A phenylalanine stands near the start of the target chain, an aromatic ring between a proline and a run of basic residues. The target is a two-component system response regulator from the Bacteroidota/Chlorobiota group, possibly a single domain of it, and the binder is a nanobody.

Target sequence: MPFRKKKVLIIEDEDSVRLVNARAVSFAGFEAITAQSAEEGLALALREPVRLILLDIMMPGKSGFEMLRELHASPATRDIPVVVLSALSSASDQETARLNGASAFLVKPVGVKELQAVLKKHLGASMESDASG

Starting nanobody: EVQLQESGGGLVQAGGSLRLSCAASGRTSRIALTGWFRQAPGKEREFVAEISSSGGSTYYADSVKGRFTISRDNAKNTVYLQMNSLKPEDTAVYYCAAEVYGYGDKEYWGQGTQVTVSS

Predicted complex (target, then binder):
Amino acid sequence: MPFRKKKVLIIEDEDSVRLVNARAVSFAGFEAITAQSAEEGLALALREPVRLILLDIMMPGKSGFEMLRELHASPATRDIPVVVLSALSSASDQETARLNGASAFLVKPVGVKELQAVLKKHLGASMESDASG
Amino acid sequence: EVQLQESGGGLVQAGGSLRLSCAASGRTSRIALTGWFRQAPGKEREFVAEISSSGGSTYYADSVKGRFTISRDNAKNTVYLQMNSLKPEDTAVYYCAAEVYGYGDKEYWGQGTQVTVSS
Repeated sequence: MPFRKKKVLIIEDEDSVRLVNARAVSFAGFEAITAQSAEEGLALALREPVRLILLDIMMPGKSGFEMLRELHASPATRDIPVVVLSALSSASDQETARLNGASAFLVKPVGVKELQAVLKKHLGASMESDASG
Repeated sequence: EVQLQESGGGLVQAGGSLRLSCAASGRTSRIALTGWFRQAPGKEREFVAEISSSGGSTYYADSVKGRFTISRDNAKNTVYLQMNSLKPEDTAVYYCAAEVYGYGDKEYWGQGTQVTVSS
């Protein structure tokens, strides 16, 4: 492995959901780092070599859409893929996320295999396993 | 899209020092990590050190910890490897590599620079 595991930042205020997502990220072969607020998440994204962000849009305080806009607007974070996780499922919510720079939108509850597929798509295939070729 | 060029290699006596440079050009804003790797004759390429694009995070292989220091000069888009207390076991071709953000995850590699440590 030429570099250490790619870091995936999970931004989620609920402890149990944050833990479940962190486990799924780890099972996919990546390093999970976590934030429980938008402010903490933004600070980590600026400080750490984060390769993808899992953003729960439904956090108290700063709206998840506002954070998504901030990540997309800044050159320091603009190129980091952001996958939005939300219990909201309307086409309007999904389009709003896309317009604000989301790379994907997943409706909760998100299965482990679905999450792993999205991570592989955005972070690369050679983490695995096998390639039947 | 990213090009890397190493320099600074050469012949040095054991106990001596060298500083390697890795100059990056092209779409350097997409770089997430830059690292140094080395390959001794007949051996597999191995990790030496890495640094985040911000410079806030560094990591070293155990075999070089305390002797080598990785750093960066953002104004020059250049990453350095300061190698002190060199040993014959450090003899290798040293490669710079960069890992970029984005879909499809790409690594870019330089062509390598030879470091030879004589006893």

All structures and binding effects here are computed, not measured. Numbering runs sequentially along each chain, without an antibody scheme. Every mutation is in the binder, and each mutant is made from and compared with the incumbent, the best design so far. The first incumbent is the starting nanobody, which has no reliably predicted binding position.

Q: Does the mutant with Leu33 to Phe in CDR1 and Tyr101 to Phe in CDR3 bind worse than the incumbent?

A: Yes, it is predicted to be worse. One mutation adds a ring and the other removes a hydroxyl, but neither design docks convincingly, so contacts cannot explain the loss.

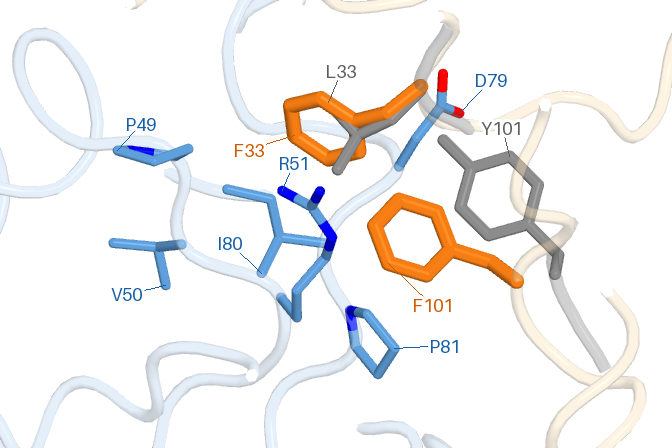
Leu33 to Phe and Tyr101 to Phe near target Pro49, Arg51, Asp79 and Ile80, with old side chains gray, new ones orange and target residues blue. Here and below, any dashes link polar atoms that lie close in one sampled model; only those that persist from model to model count as bonds in the text.

Q: Is Gly104 to Phe, in CDR3, worth synthesizing for tighter binding?

A: Probably not; predicted binding looks unchanged. The placement stays uncertain with either residue, so the starting design remains the incumbent.

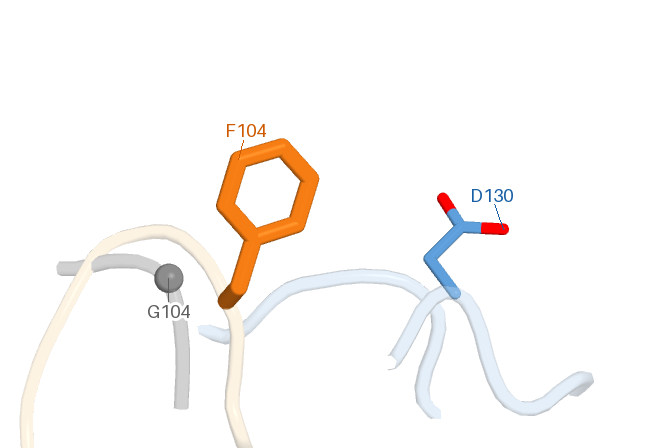
Gly104 to Phe, with target Asp130.

Q: Does combining Ser57 to Gly in CDR2 with Asp105 to Tyr in CDR3 enhance binding?

A: No, it reduces predicted binding. There is still no dependable model of the complex, and neither mutation can be singled out.

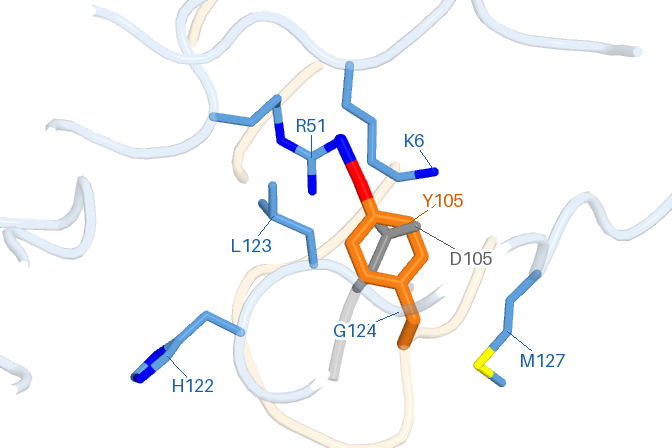
Asp105 to Tyr, with target Lys6, Arg51, His122 and Leu123.

Q: Does Tyr59 to Arg in CDR2, together with Glu107 to Val in CDR3, strengthen, weaken or preserve binding?

A: It strengthens binding, by this estimate, and the mutant becomes the incumbent. A well-defined complex emerges. Val107 rests against the target's Phe3, a plausible partner for a nonpolar side chain. Arg59 lies against target Arg4 despite their shared positive charge. Either mutation, or both, could be responsible.

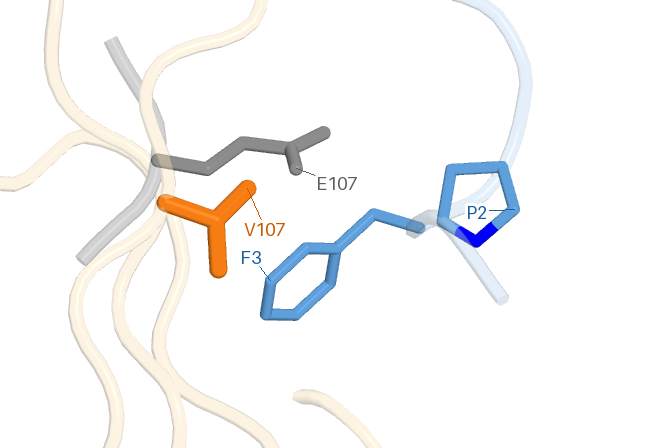
Glu107 to Val, with target Pro2 and Phe3.

Q: How does Thr34 to Ile in CDR1, paired with Glu99 to Leu in CDR3, rate for binding?

A: Very harmful, by prediction. In the incumbent, Thr34 only grazes target Phe3, while Glu99 leans on Phe3 and forms a salt bridge with target Arg51. The mutant no longer docks reliably. Losing that charge pair is a likely cause, though Ile34 may contribute.

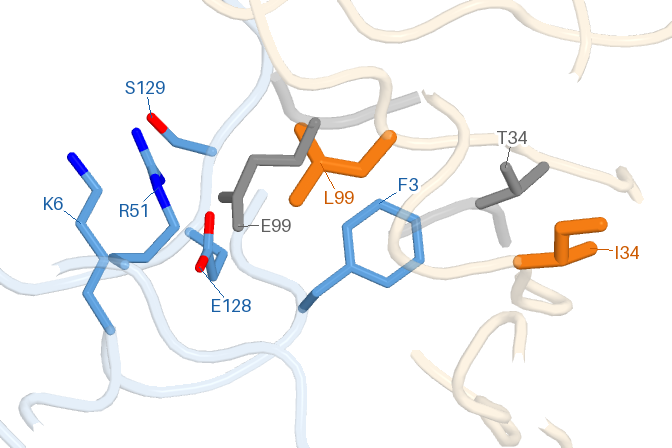
Thr34 to Ile and Glu99 to Leu, with target Phe3, Lys6 and Arg51.

Q: How would binding shift with Ser54 to Val in CDR2?

A: It is predicted to strengthen greatly, making this the new incumbent. Ser54 hydrogen-bonds to the backbone of target Leu46; valine instead nestles against Leu46, Arg47 and Glu48 at a helix end. Nonpolar contact seems to be worth more here than the hydroxyl.

Elsewhere, the binder's Ser57 backbone gains a hydrogen bond to target Arg4, Arg59 gains one to the target's Pro2 backbone, and Gly104 pairs backbone to backbone with target His122. Binder Tyr103 loses its packing against target Lys121.

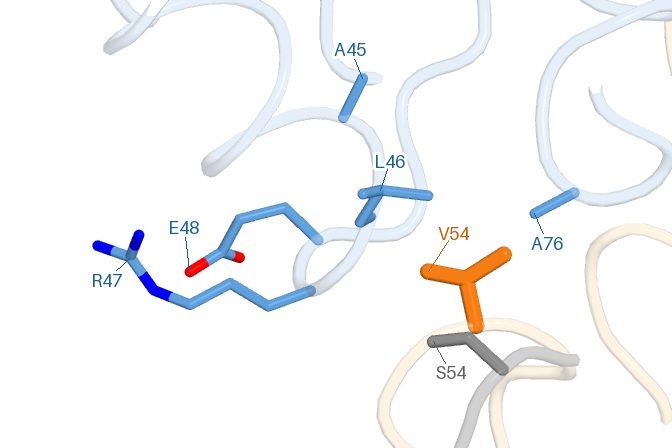
Ser54 to Val, with target Leu46, Arg47 and Glu48.

Q: Is the CDR3 mutant Tyr101 to Asp a worse binder than the incumbent?

A: Yes, it is predicted to be far worse. The tyrosine lies across target Arg51, Asp79 and Ile80, and with aspartate the docking becomes uncertain. The short acid probably cannot cover that surface and may repel Asp79.

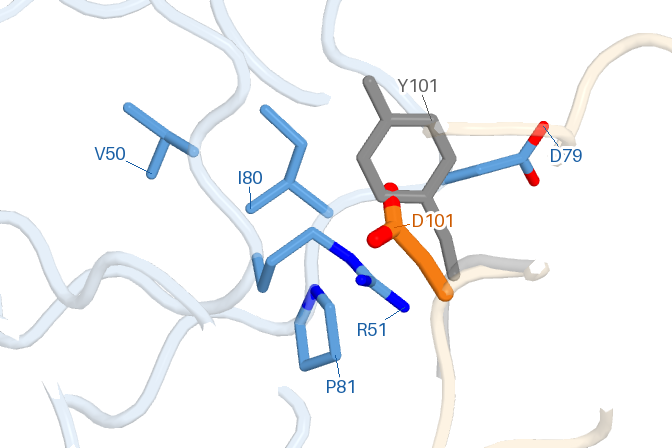
Tyr101 to Asp, with target Arg51, Asp79 and Ile80.

Q: Is Val100 to Trp, in CDR3, worth making for tighter binding?

A: No, it is expected to bind worse. The backbone of Val100 hydrogen-bonds to target Arg51, which tryptophan merely brushes. The backbone bond between binder Gly104 and target His122 also disappears, suggesting that the large ring displaces the loop.

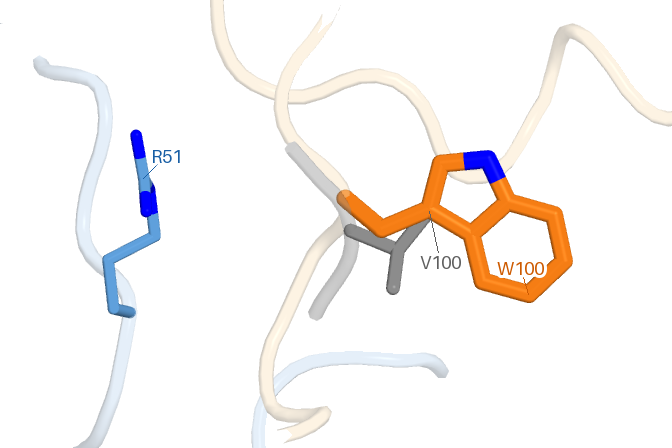
Val100 to Trp, with target Arg51.

Q: Does Asp105 to Ser, in CDR3, enhance binding?

A: Yes, it enhances predicted binding, and the mutant takes over as incumbent. Aspartate forms a salt bridge with target Lys6. Serine keeps contact with Lys6 and hydrogen-bonds to target Arg51 and the backbone of target Leu123. A small hydroxyl side chain, which can donate a hydrogen bond as well as accept one, apparently fits better than the charge.

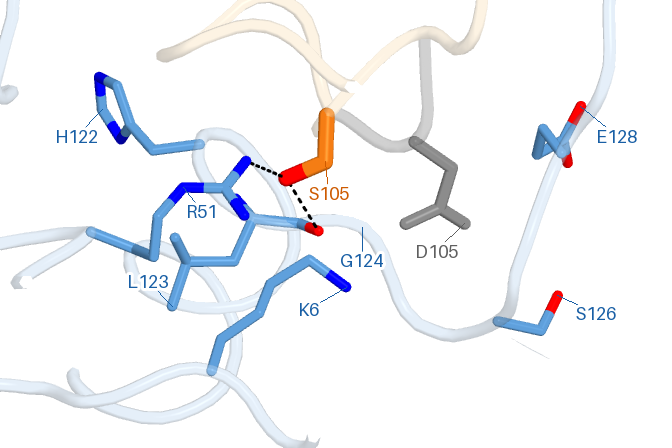
Asp105 to Ser, with target Lys6, Arg51 and Leu123.

Q: What is the best estimate for Glu50 to Tyr in CDR2: stronger, weaker or preserved binding?

A: Much weaker, by this estimate. Glu50 sits against target Phe3 and Arg4, holding Arg4 through both a salt bridge and a hydrogen bond to its backbone. Tyrosine leaves no credible docking, probably because a bulky neutral ring cannot reproduce that grip.

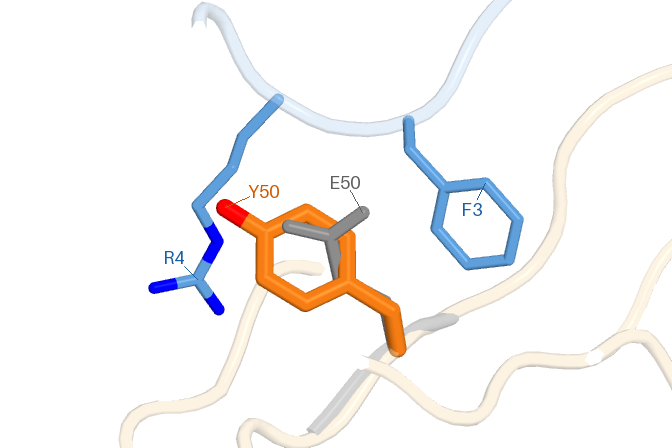
Glu50 to Tyr, with target Phe3 and Arg4.

Q: How does Ala32 to Gly, in CDR1, rate as a modification?

A: Very harmful to binding, the prediction says. The alanine methyl presses against target Arg51, and without it the binder has no settled position. Glycine may both leave a gap and loosen the loop.

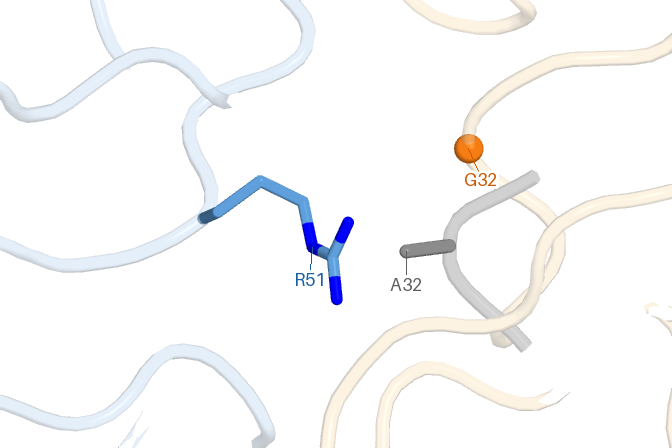
Ala32 to Gly, with target Arg51.

Q: How would binding shift with Arg30 to Ala in CDR1 plus Tyr103 to His in CDR3?

A: It is expected to strengthen, and both mutations enter the incumbent. Position 30 only skims target Asp79 before and after. Tyr103 lightly touches target His122, and histidine adds a similarly faint contact with target Lys121. The clearer change is indirect: binder Arg27 gains a salt bridge with Asp79. That may explain the gain, but neither mutation can claim it alone.

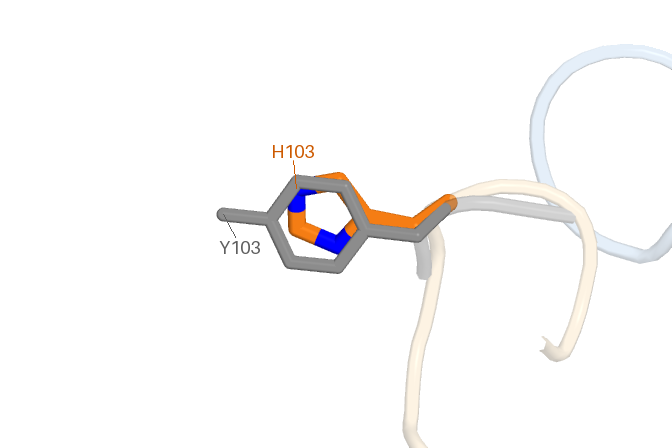
Tyr103 to His, with no target residue near enough to draw.

Q: Does the mutant with Leu33 to Trp in CDR1 and Val54 to Tyr in CDR2 bind worse than the incumbent?

A: Yes, far worse by prediction. Leu33 fits against target Phe3 and Arg4, and Val54 against target Leu46, Arg47 and Glu48. With both enlarged, the complex is no longer well defined. Crowding at either spot is plausible.

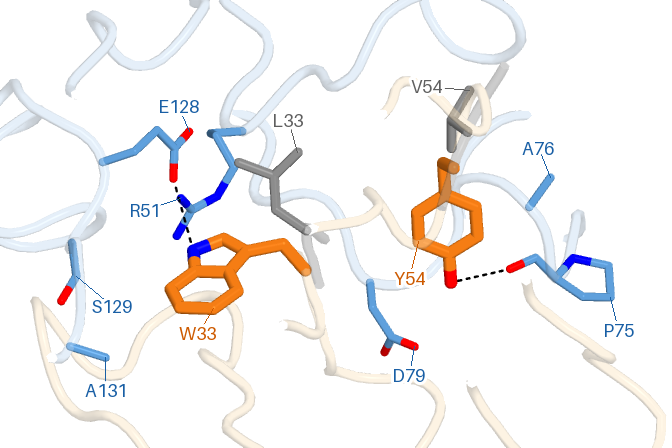
Leu33 to Trp and Val54 to Tyr, with target residues including Arg51, Ala76 and Asp79.

Q: Would Ser29 to Gly, in CDR1, be worth synthesizing for tighter binding?

A: Probably not; computed binding is about the same, and the incumbent stays. Serine hydrogen-bonds to target Asp79, while glycine hardly reaches it. That bond appears dispensable.

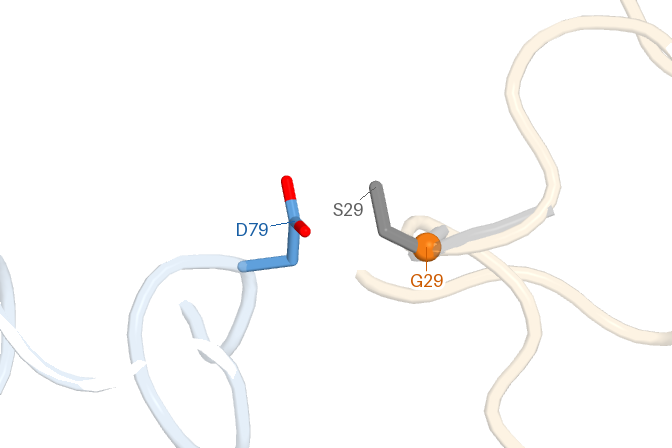
Ser29 to Gly, with target Asp79.

Q: Does Gly35 to Arg in CDR1, with Ala98 to Asp in CDR3, enhance binding?

A: No, it sharply reduces predicted binding. Both small residues just touch target Phe3, and the mutant cannot be placed with confidence. Larger, charged side chains may intrude on the ring's space or disturb the nanobody's fold; their separate effects are unknown.

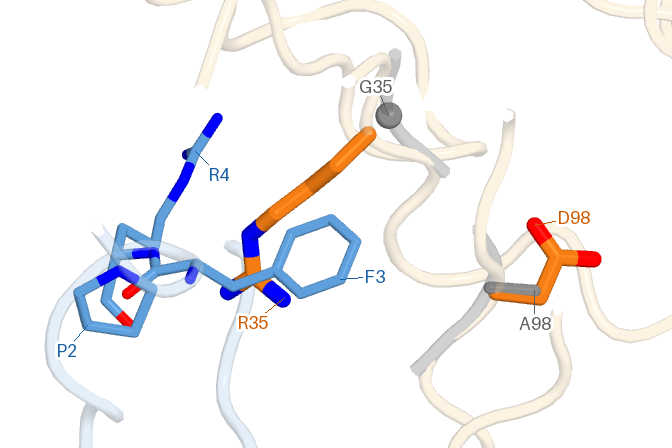
Gly35 to Arg and Ala98 to Asp, with target Pro2, Phe3 and Arg4.

The best design overall carries Arg30 to Ala, Ser54 to Val, Tyr59 to Arg, Tyr103 to His, Asp105 to Ser and Glu107 to Val. It has a confidently modelled interface and is predicted to bind far better than the start.

Final nanobody: EVQLQESGGGLVQAGGSLRLSCAASGRTSAIALTGWFRQAPGKEREFVAEISSVGGSTRYADSVKGRFTISRDNAKNTVYLQMNSLKPEDTAVYYCAAEVYGHGSKVYWGQGTQVTVSS

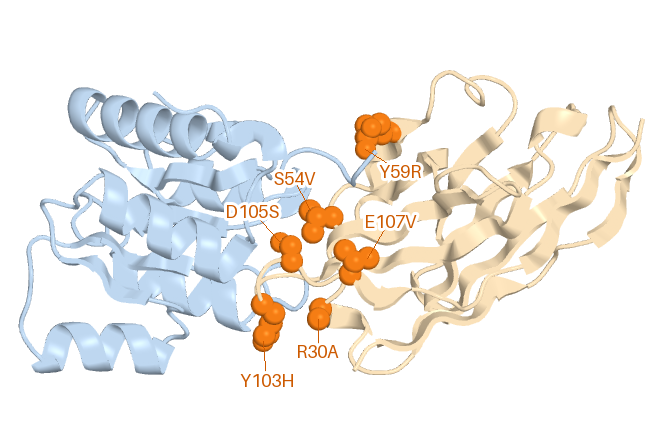
The final complex, with the target pale blue, the binder pale orange and side chains that differ from the start as orange spheres.

The predictions favor a binder built around the target's Phe3, Arg4 and Arg51. Phe3 is surrounded by the binder's nonpolar Leu33, Phe37, Ala97 and Val107, along with two glutamates that also answer the arginines: Glu50 for Arg4 and Glu99 for Arg51. Arg51 further favors a methyl at binder position 32, the backbone bond from Val100, a small hydroxyl at 105 and the ring of Tyr101, which extends to target Asp79 and Ile80. At the edges, the models favor a compact nonpolar residue at binder position 54 against target Leu46 through Glu48, and retain Arg27 opposite target Asp79 and the Gly104 backbone against target Lys121 and His122.

They disfavor tyrosine at binder position 50, glycine at 32, tryptophan at 100 and an acid at 101. On the less specific evidence of paired mutations, they also argue against removing the charge at 99, placing large rings at 33 and 54, and putting charged residues at 35 and 98 beside the target's Phe3.